The target is [ribosomal protein S5]-alanine N-acetyltransferase from Phycisphaerae, possibly a single domain of it: MPVRAVQGLSRAVQVGERVFLRHPSGADRAEWTKLREASEDHLRPWDPTPPGNDEPLPPDIAFDKLVKSCDTPESQRFVICLVADGRIAGQISLNQIFRGPFQNAVAGYWIGKQFAGKGYMTEALRLALRQAFEKLGLHRVEANIIPRNAPSKALVRGIGLRLEGLAKRYLRIAGAWEDHEHWAITAEEWAALRDRPPRDDRVRPRVSGGRRGGSSGSR

The starting design is a 93-residue minibinder: SERKRKIRELRRKIDEAERRVDELEREGGGGAEEVRRIMLKLLGLQMQLFPDRRAFYKQVAEYLRRMPDKEIYHDAGILIEHMKAVVEAAERR

Structure prediction before any mutation:
């Protein structure tokens, strides 16, 4: 008796203890849009909006764009799935992949309201970094975080990203151009963290994530 | 402790199985039945140490028994990575 979780797991690009990452497909539409809609009020403060339109894209259109762009040279976008049952818990993406002398990506992510605060995004971001550095061969991954989004800053700090500076009026969020903190990690820093001996077991901070190089969501 | 020793032993067995599966895959894929046997044995050991996951691992075992030979290497690789992640998390606790 194959179960949905095992069939979904065979499509994983990265797999961890409790979550795995895979590309979305058309079959995910209903589940993804339902999760997005149920999580709307805690995600909206961090959603990018284009100039001239302060409303977020309808979920159907957002999903179509996600699937269309999920596996291209410029972006690698994934749904976060639970190992135990295959349910979609959220989304994490490596956007703006720029090769040549850059070899970089910008991480964007969100977690559904019902899955927040359980450590899933922490695990998912580690898996995304493993994908970026060990499979895609990138040199650097950035996260761009609105300064008041303390959970997202705690997430990236806890994983090992470094604050590099402030980008003035970097991205349009909820109708306004907002400053963002630039956080980053390099392949060398990732390798050093992976090779360190384990430290004491401590509960890492729960966090929220964002998009388009920014982060939104909750822990 | 006895639990930590068993977890380290399981990690070593997972690493050994990974090497053997990789060898069989390089030999052109004629070793699918041996891969299936290796993975079913690992799942048994995993269930013993992580009984809260037993229902899920039983379903994985049934899936492995019925899976086509040509797909076994890919799914074994994914399962090995998951098993490593579970063992690594347990070692940190």
């Amino acid at each position: 008796m194959p179960v949905r979780a095992v069939q979904g797991l065979s499509r994983a690009v990265q797999v961890g203890e409790r979550v795995f990452l895979r590309h979305p497909s058309g079959a995910d539409r209903a589940e993804w849009t339902k999760l997005r809609e149920a999580s709307e009020d805690h995600l909206r403060p961090w959603d990018p909006t284009p100039p001239g339109n302060d409303e977020p894209l309808p979920p159907d259109i957002a999903f179509d764009k996600l699937v269309k762009s999920c596996d291209t040279p410029e972006s690698q976008r994934f749904v976060i799935c639970l190992v135990a049952d295959g349910r979609i818990a959220g989304q994490i993406s490596l956007n703006q992949i720029f090769r040549g002398p850059f070899q970089n990506a910008v991480a964007g992510y969100w977690i559904g309201k019902q899955f927040a605060g359980k450590g899933y995004m922490t695990e998912a971001l580690r898996l995304a970094l493993r994908q970026a550095f060990e499979k895609l061969g990138l040199h650097r991954v950035e996260a761009n975080i609105i300064p008041r989004n303390a959970p997202s800053k705690a997430l990236v700090r806890g994983i090992g990203l470094r604050l590099e500076g402030l980008a003035k009026r970097y991205l349009r969020i909820a109708g306004a151009w907002e400053d963002h903190e630039h956080w980053a990690i390099t392949a060398e820093e990732w390798a050093a963290l992976r090779d360190r001996p384990p430290r004491d077991d401590r509960v890492r901070p729960r966090v929220s994530g964002g998009r388009r190089g920014g982060s939104s969501g909750s822990r | 402790s006895e639990r930590k020793r068993k977890i380290r032993e399981l990690r070593r067995k997972i690493d050994e199985a990974e090497r053997r599966v990789d060898e069989l895959e390089r030999e052109g894929g004629g070793g699918a039945e041996e891969v299936r046997r290796i993975m079913l044995k690992l799942l048994g050991l995993q269930m013993q140490l992580f009984p809260d996951r037993r229902a899920f691992y039983k379903q994985v075992a049934e899936y492995l028994r019925r899976m086509p030979d040509k797909e076994i290497y890919h799914d074994a690789g994914i399962l090995i990575e998951h098993m490593k992640a579970v063992v690594e998390a347990a070692e940190r606790r």

The site takes in the target's N-terminal helix (V6, L9, S10), the strand and loop after it (V15, G16, E17), and a second loop (V83, A84). The binder meets it mainly with its third and fourth helices. All structures are computed, and each effect comes from comparing predicted interfaces, with nothing measured. Every design is compared with the parent sequence, the best so far, and edits always name binder residues.

The first design pairs I78->L with R93->V. I78, in helix 4, rests on target L9, S10 and V15, while the terminal R93 forms a salt bridge with target E17. Together, the edits give a predicted affinity that is severely compromised. No reliable binding mode emerges. Valine cannot form the salt bridge and leucine branches differently from isoleucine, so either could be responsible.

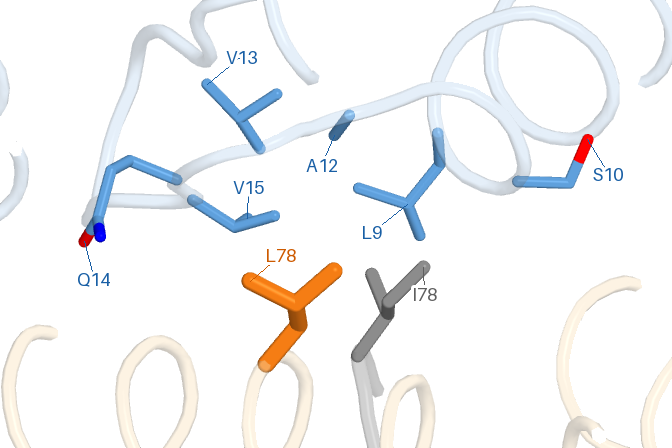
I78->L beside target L9, S10 and V15, with the old side chain gray, the new one orange and the target's residues blue. Only one of the repeated predictions is pictured each time, with dashes for its possible hydrogen bonds; a bond that most other predictions lack is treated as absent in the text.

Next come Q48->D in helix 2 and R66->E in helix 3. Q48 has no lasting contact with the target, and R66 only grazes its M1 and P2. Think of the pair as a predicted upgrade to binding, and both edits enter the parent sequence. Neither new residue holds on to the target, so contacts do not explain the gain. The added negative charge may suit a site with arginines nearby.

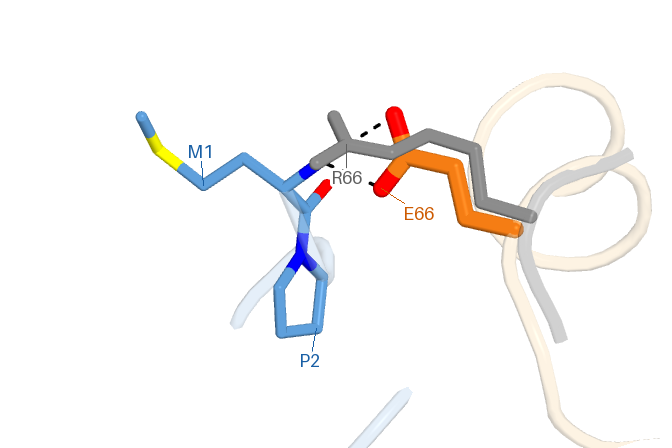
R66->E near target M1 and P2.

H82->D changes a helix 4 histidine that lies against target V15 and E17 and hydrogen-bonds to the backbone of G16. The resulting binder is modelled as far looser than the parent sequence. Its placement on the target becomes uncertain. Aspartate probably cannot replace the ring or its hydrogen bond, and it brings a negative charge close to E17.

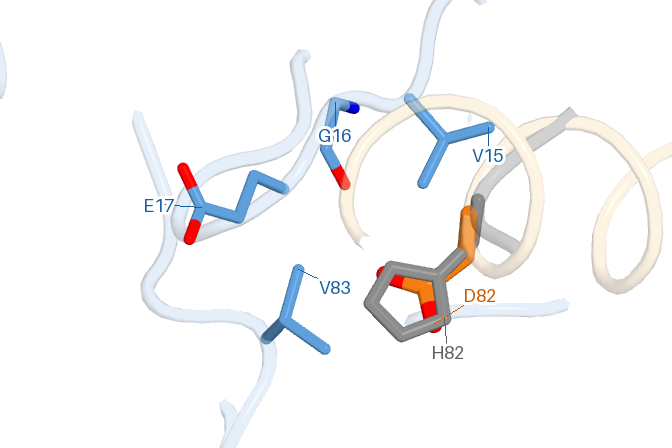
H82->D laid onto the parent sequence's pose, with target V15, G16, E17 and V83.

H82->F puts a larger, nonpolar ring in place of the same histidine. This variant is predicted to bind the target less well. F82 keeps target V15 and E17 and reaches V83, but the bond to G16 is gone. Binder I78 also loses target V15, and binder V86 loses target E17, suggesting that the ring unsettles helix 4.

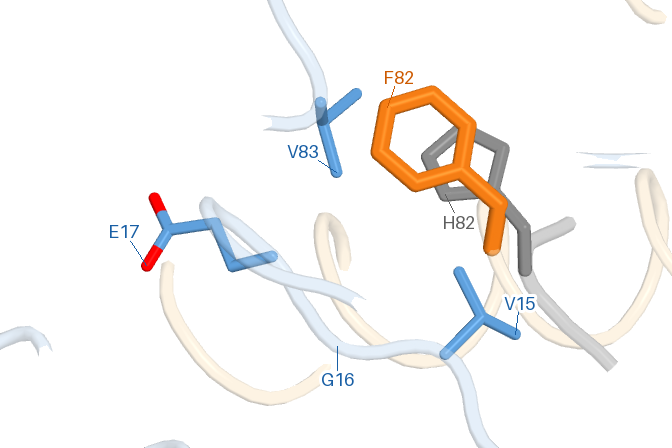
H82->F among target V15, G16, E17 and V83.

H82->Y offers a ring with a hydroxyl at that position. In the model, this variant binds less tightly than the parent sequence. Y82 touches target V15 and V83 without bonding to G16, while binder I78 loses V15 and binder A85 and V86 lose E17. Histidine's compact shape and the placement of its nitrogens seem to matter more than aromaticity.

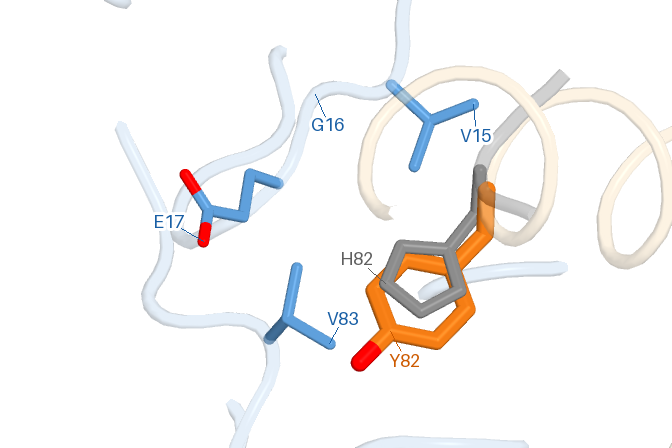
H82->Y among target V15, G16, E17 and V83.

I78->Q makes a polar residue of the isoleucine that sits on target L9, S10 and V15. The edit is expected to leave binding about as it is, and is not kept. Q78 still lies against L9 and V15 and hydrogen-bonds to the target backbone at L9 and A12, while binder D75 gains a hydrogen bond to target S10. These polar contacts plausibly make up for the lost hydrophobic surface.

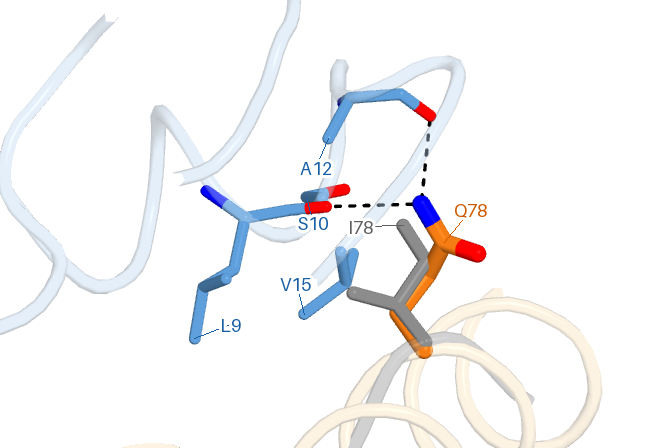
I78->Q with target L9, S10, A12 and V15.

The following design combines Q59->E and R92->N. Q59, in helix 3, brushes target V3 and V6, and R92, late in helix 4, leans on target P198. With both introduced, computed affinity drops sharply. The model finds no dependable arrangement for the complex. Asparagine may be too short to reach P198, or a charge at 59 may be unwelcome, but the two effects cannot be separated.

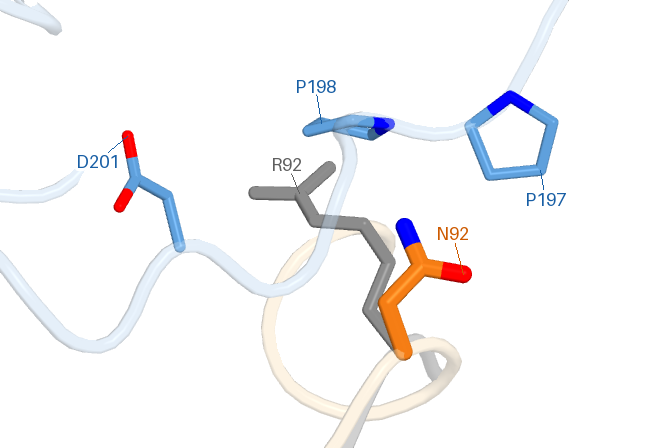
R92->N near target P197, P198 and D201.

F56->A comes with D75->E. F56, in helix 3, covers target V83 and A84, and D75, in helix 4, just reaches target S10. The pair amounts to a major predicted downgrade. The binder has no well-defined position on the target. Stripping the ring from a hydrophobic patch is the more obvious suspect, though the longer acid at 75 may contribute.

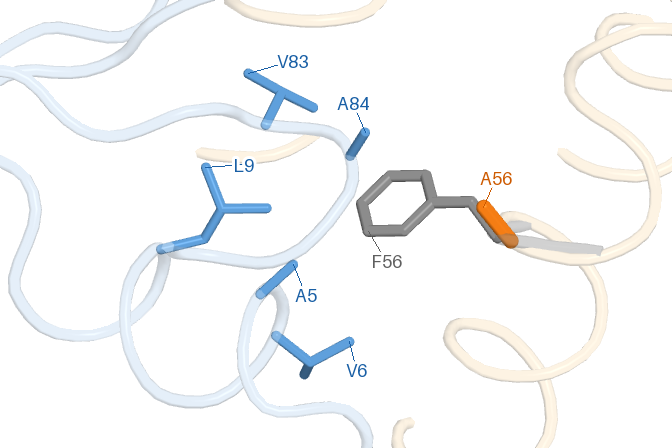
F56->A with target A5, V6, L9, V83 and A84.

Under evaluation next are E66->Y, at a position with no stable target contact, and H82->Y, at the histidine bonded to target G16. The result is a looser predicted binder than the parent sequence. Y66 finds no partner, and Y82 touches target V15, E17 and V83 without the G16 bond. Binder R53 also loses its hydrogen bond to the backbone of target E17. H82->Y alone points the same way, so the effect of E66->Y is unclear.

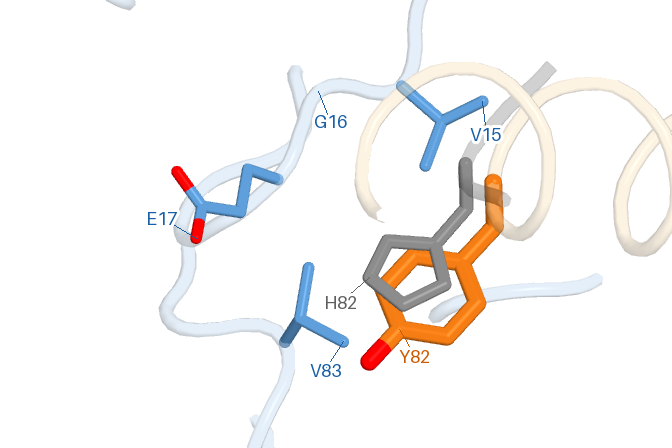
H82->Y, in the design that also carries E66->Y, with target V15, G16, E17 and V83.

L79->I alters a helix 4 leucine that only skims target L9. The variant is predicted to bind about equally well, and the parent sequence stands. I79 makes no persistent target contact, and binder H82 trades target V15 for V83. The position seems too peripheral for this swap to matter.

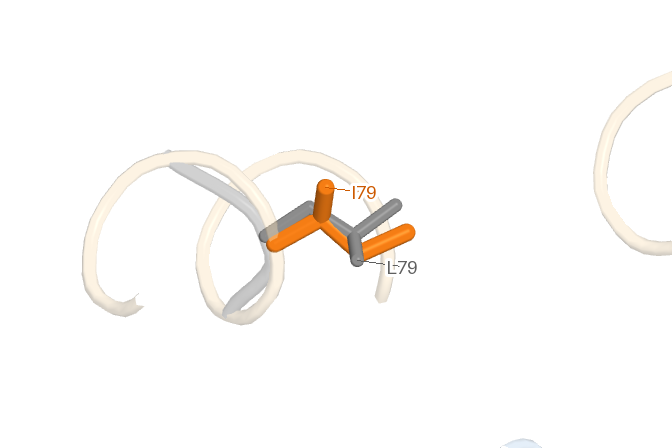
L79->I, with the old binder laid onto the new pose and no target residue close enough to draw.

Y63->E replaces a helix 3 tyrosine that rests on target V6. This variant is computed to bind more tightly, and it becomes the parent sequence. E63 lies against target R4 and V6 and hydrogen-bonds to the backbone of A5 and V6. Those two residues begin a helix, where backbone NH groups lack partners, so the carboxylate probably caps it.

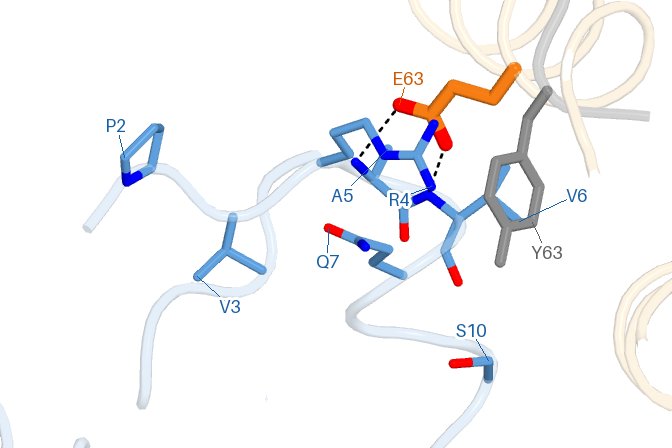
Y63->E beside target R4, A5, V6 and Q7.

F56->L is paired with A89->Q. F56 now covers target A5, V83 and A84, and A89, in helix 4, touches target E17. The edits are expected to weaken binding greatly. Q89 keeps E17, but L56 leaves its patch for target M1, and the binder shifts, bringing its Q59 and V60 onto the target's first residues. Leucine may fill the patch too poorly to anchor it, although Q89 could share the blame.

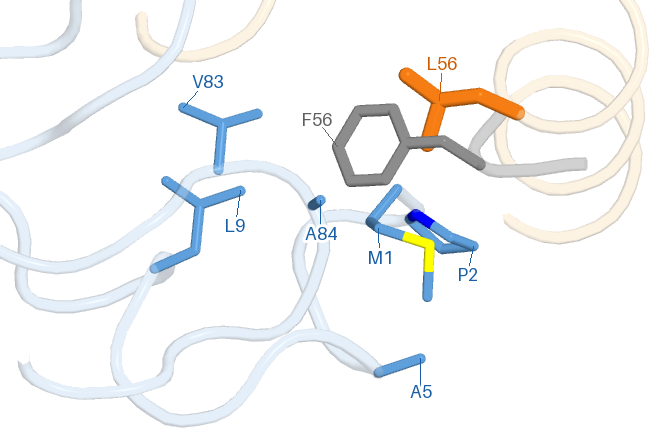
F56->L with target M1, P2, A5, L9, V83 and A84.

F56->V changes that same phenylalanine, along with R92->F at the arginine on target P198. Predicted affinity is compromised. The binder again moves, with V56 on target M1 and F92 on target P197. Binder I78 loses target V15, and binder V86 and A89 lose target E17. Each design with a smaller residue at 56 fares worse, which suggests a need for the ring, though each carries a second edit.

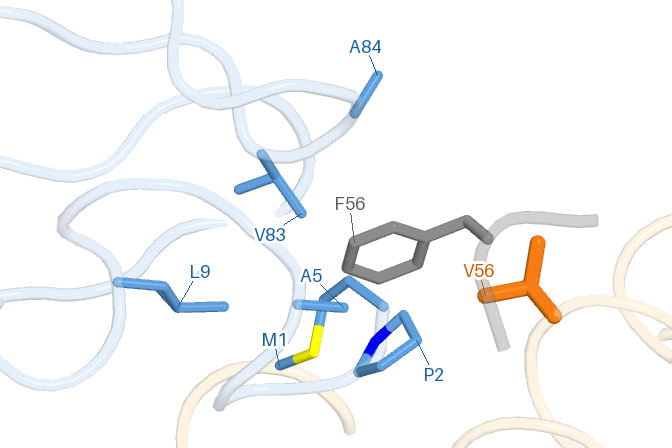
F56->V with target M1, P2, A5, L9, V83 and A84.

M67->Q, in the loop after helix 3, accompanies L79->I. The old residues lightly touch target V6 and L9, respectively. Think of these edits as neutral for predicted binding; neither is kept. Both new residues graze V6, binder E63 gains contact with target A5, and binder I78 loses target S10. Such small adjustments at the rim appear to cancel or count for little.

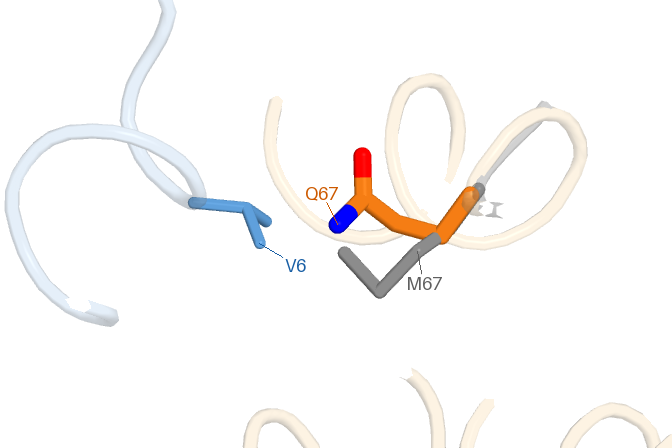
M67->Q near target V6.

E63->I replaces the glutamate that touches target R4 and V6 and bonds to the backbone of A5 and V6. The resulting binder is modelled as looser than the parent sequence. I63 keeps only V6, and the binder shifts. Like tyrosine, isoleucine touches V6 without making the backbone bonds, which supports those bonds as the source of glutamate's advantage.

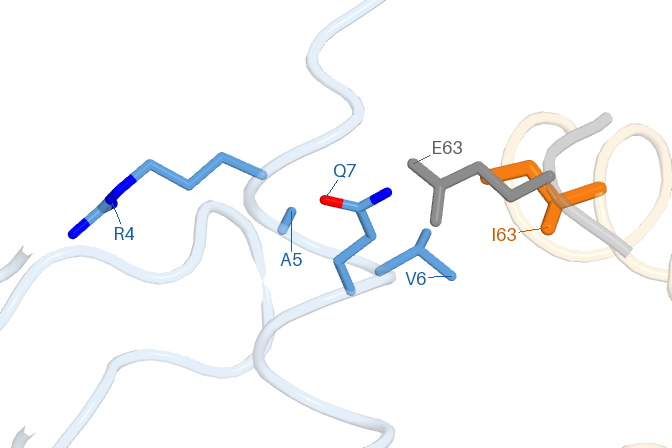
E63->I beside target R4, A5, V6 and Q7.

The best design carries Q48->D, Y63->E and R66->E, and is predicted to bind far better than the start, with a confidently modelled interface: SERKRKIRELRRKIDEAERRVDELEREGGGGAEEVRRIMLKLLGLQMDLFPDRRAFYKQVAEELREMPDKEIYHDAGILIEHMKAVVEAAERR

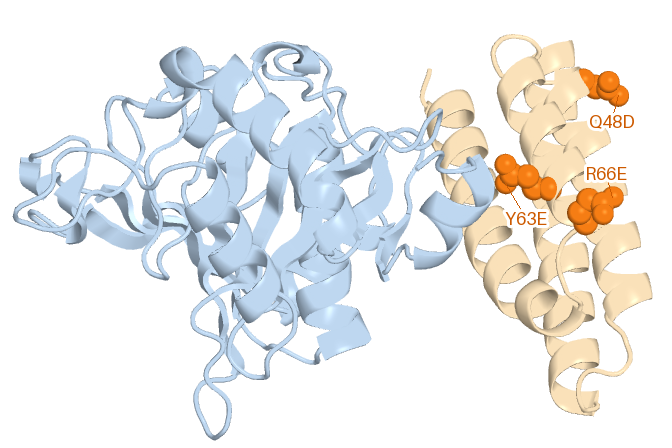
The final complex, with the target pale blue, the binder pale orange and the side chains that differ from the start as orange spheres.

For this target, the predictions favor a binder that combines hydrogen bonds to exposed backbone with close hydrophobic contact. The clearest preferences are glutamate at binder position 63, facing the start of the target's first helix, and histidine at 82, bonded to target G16. Phenylalanine at 56 appears to anchor the binder on target A5, V83 and A84. Position 78 accepts isoleucine or glutamine against target L9 and V15.

Binder A85, V86 and A89 line target E17, with R53 and R93 supplying salt bridges, and R92 rests on target P198. The acids at binder positions 48 and 66 are favored as a pair, for reasons that remain unclear, while 67 and 79 tolerate the modest swaps tried.

The predictions argue against an acid or a larger ring at 82 and a hydrophobic residue at 63. With less certainty, because those edits never come alone, they also discourage shrinking F56 or removing the arginines at 92 and 93.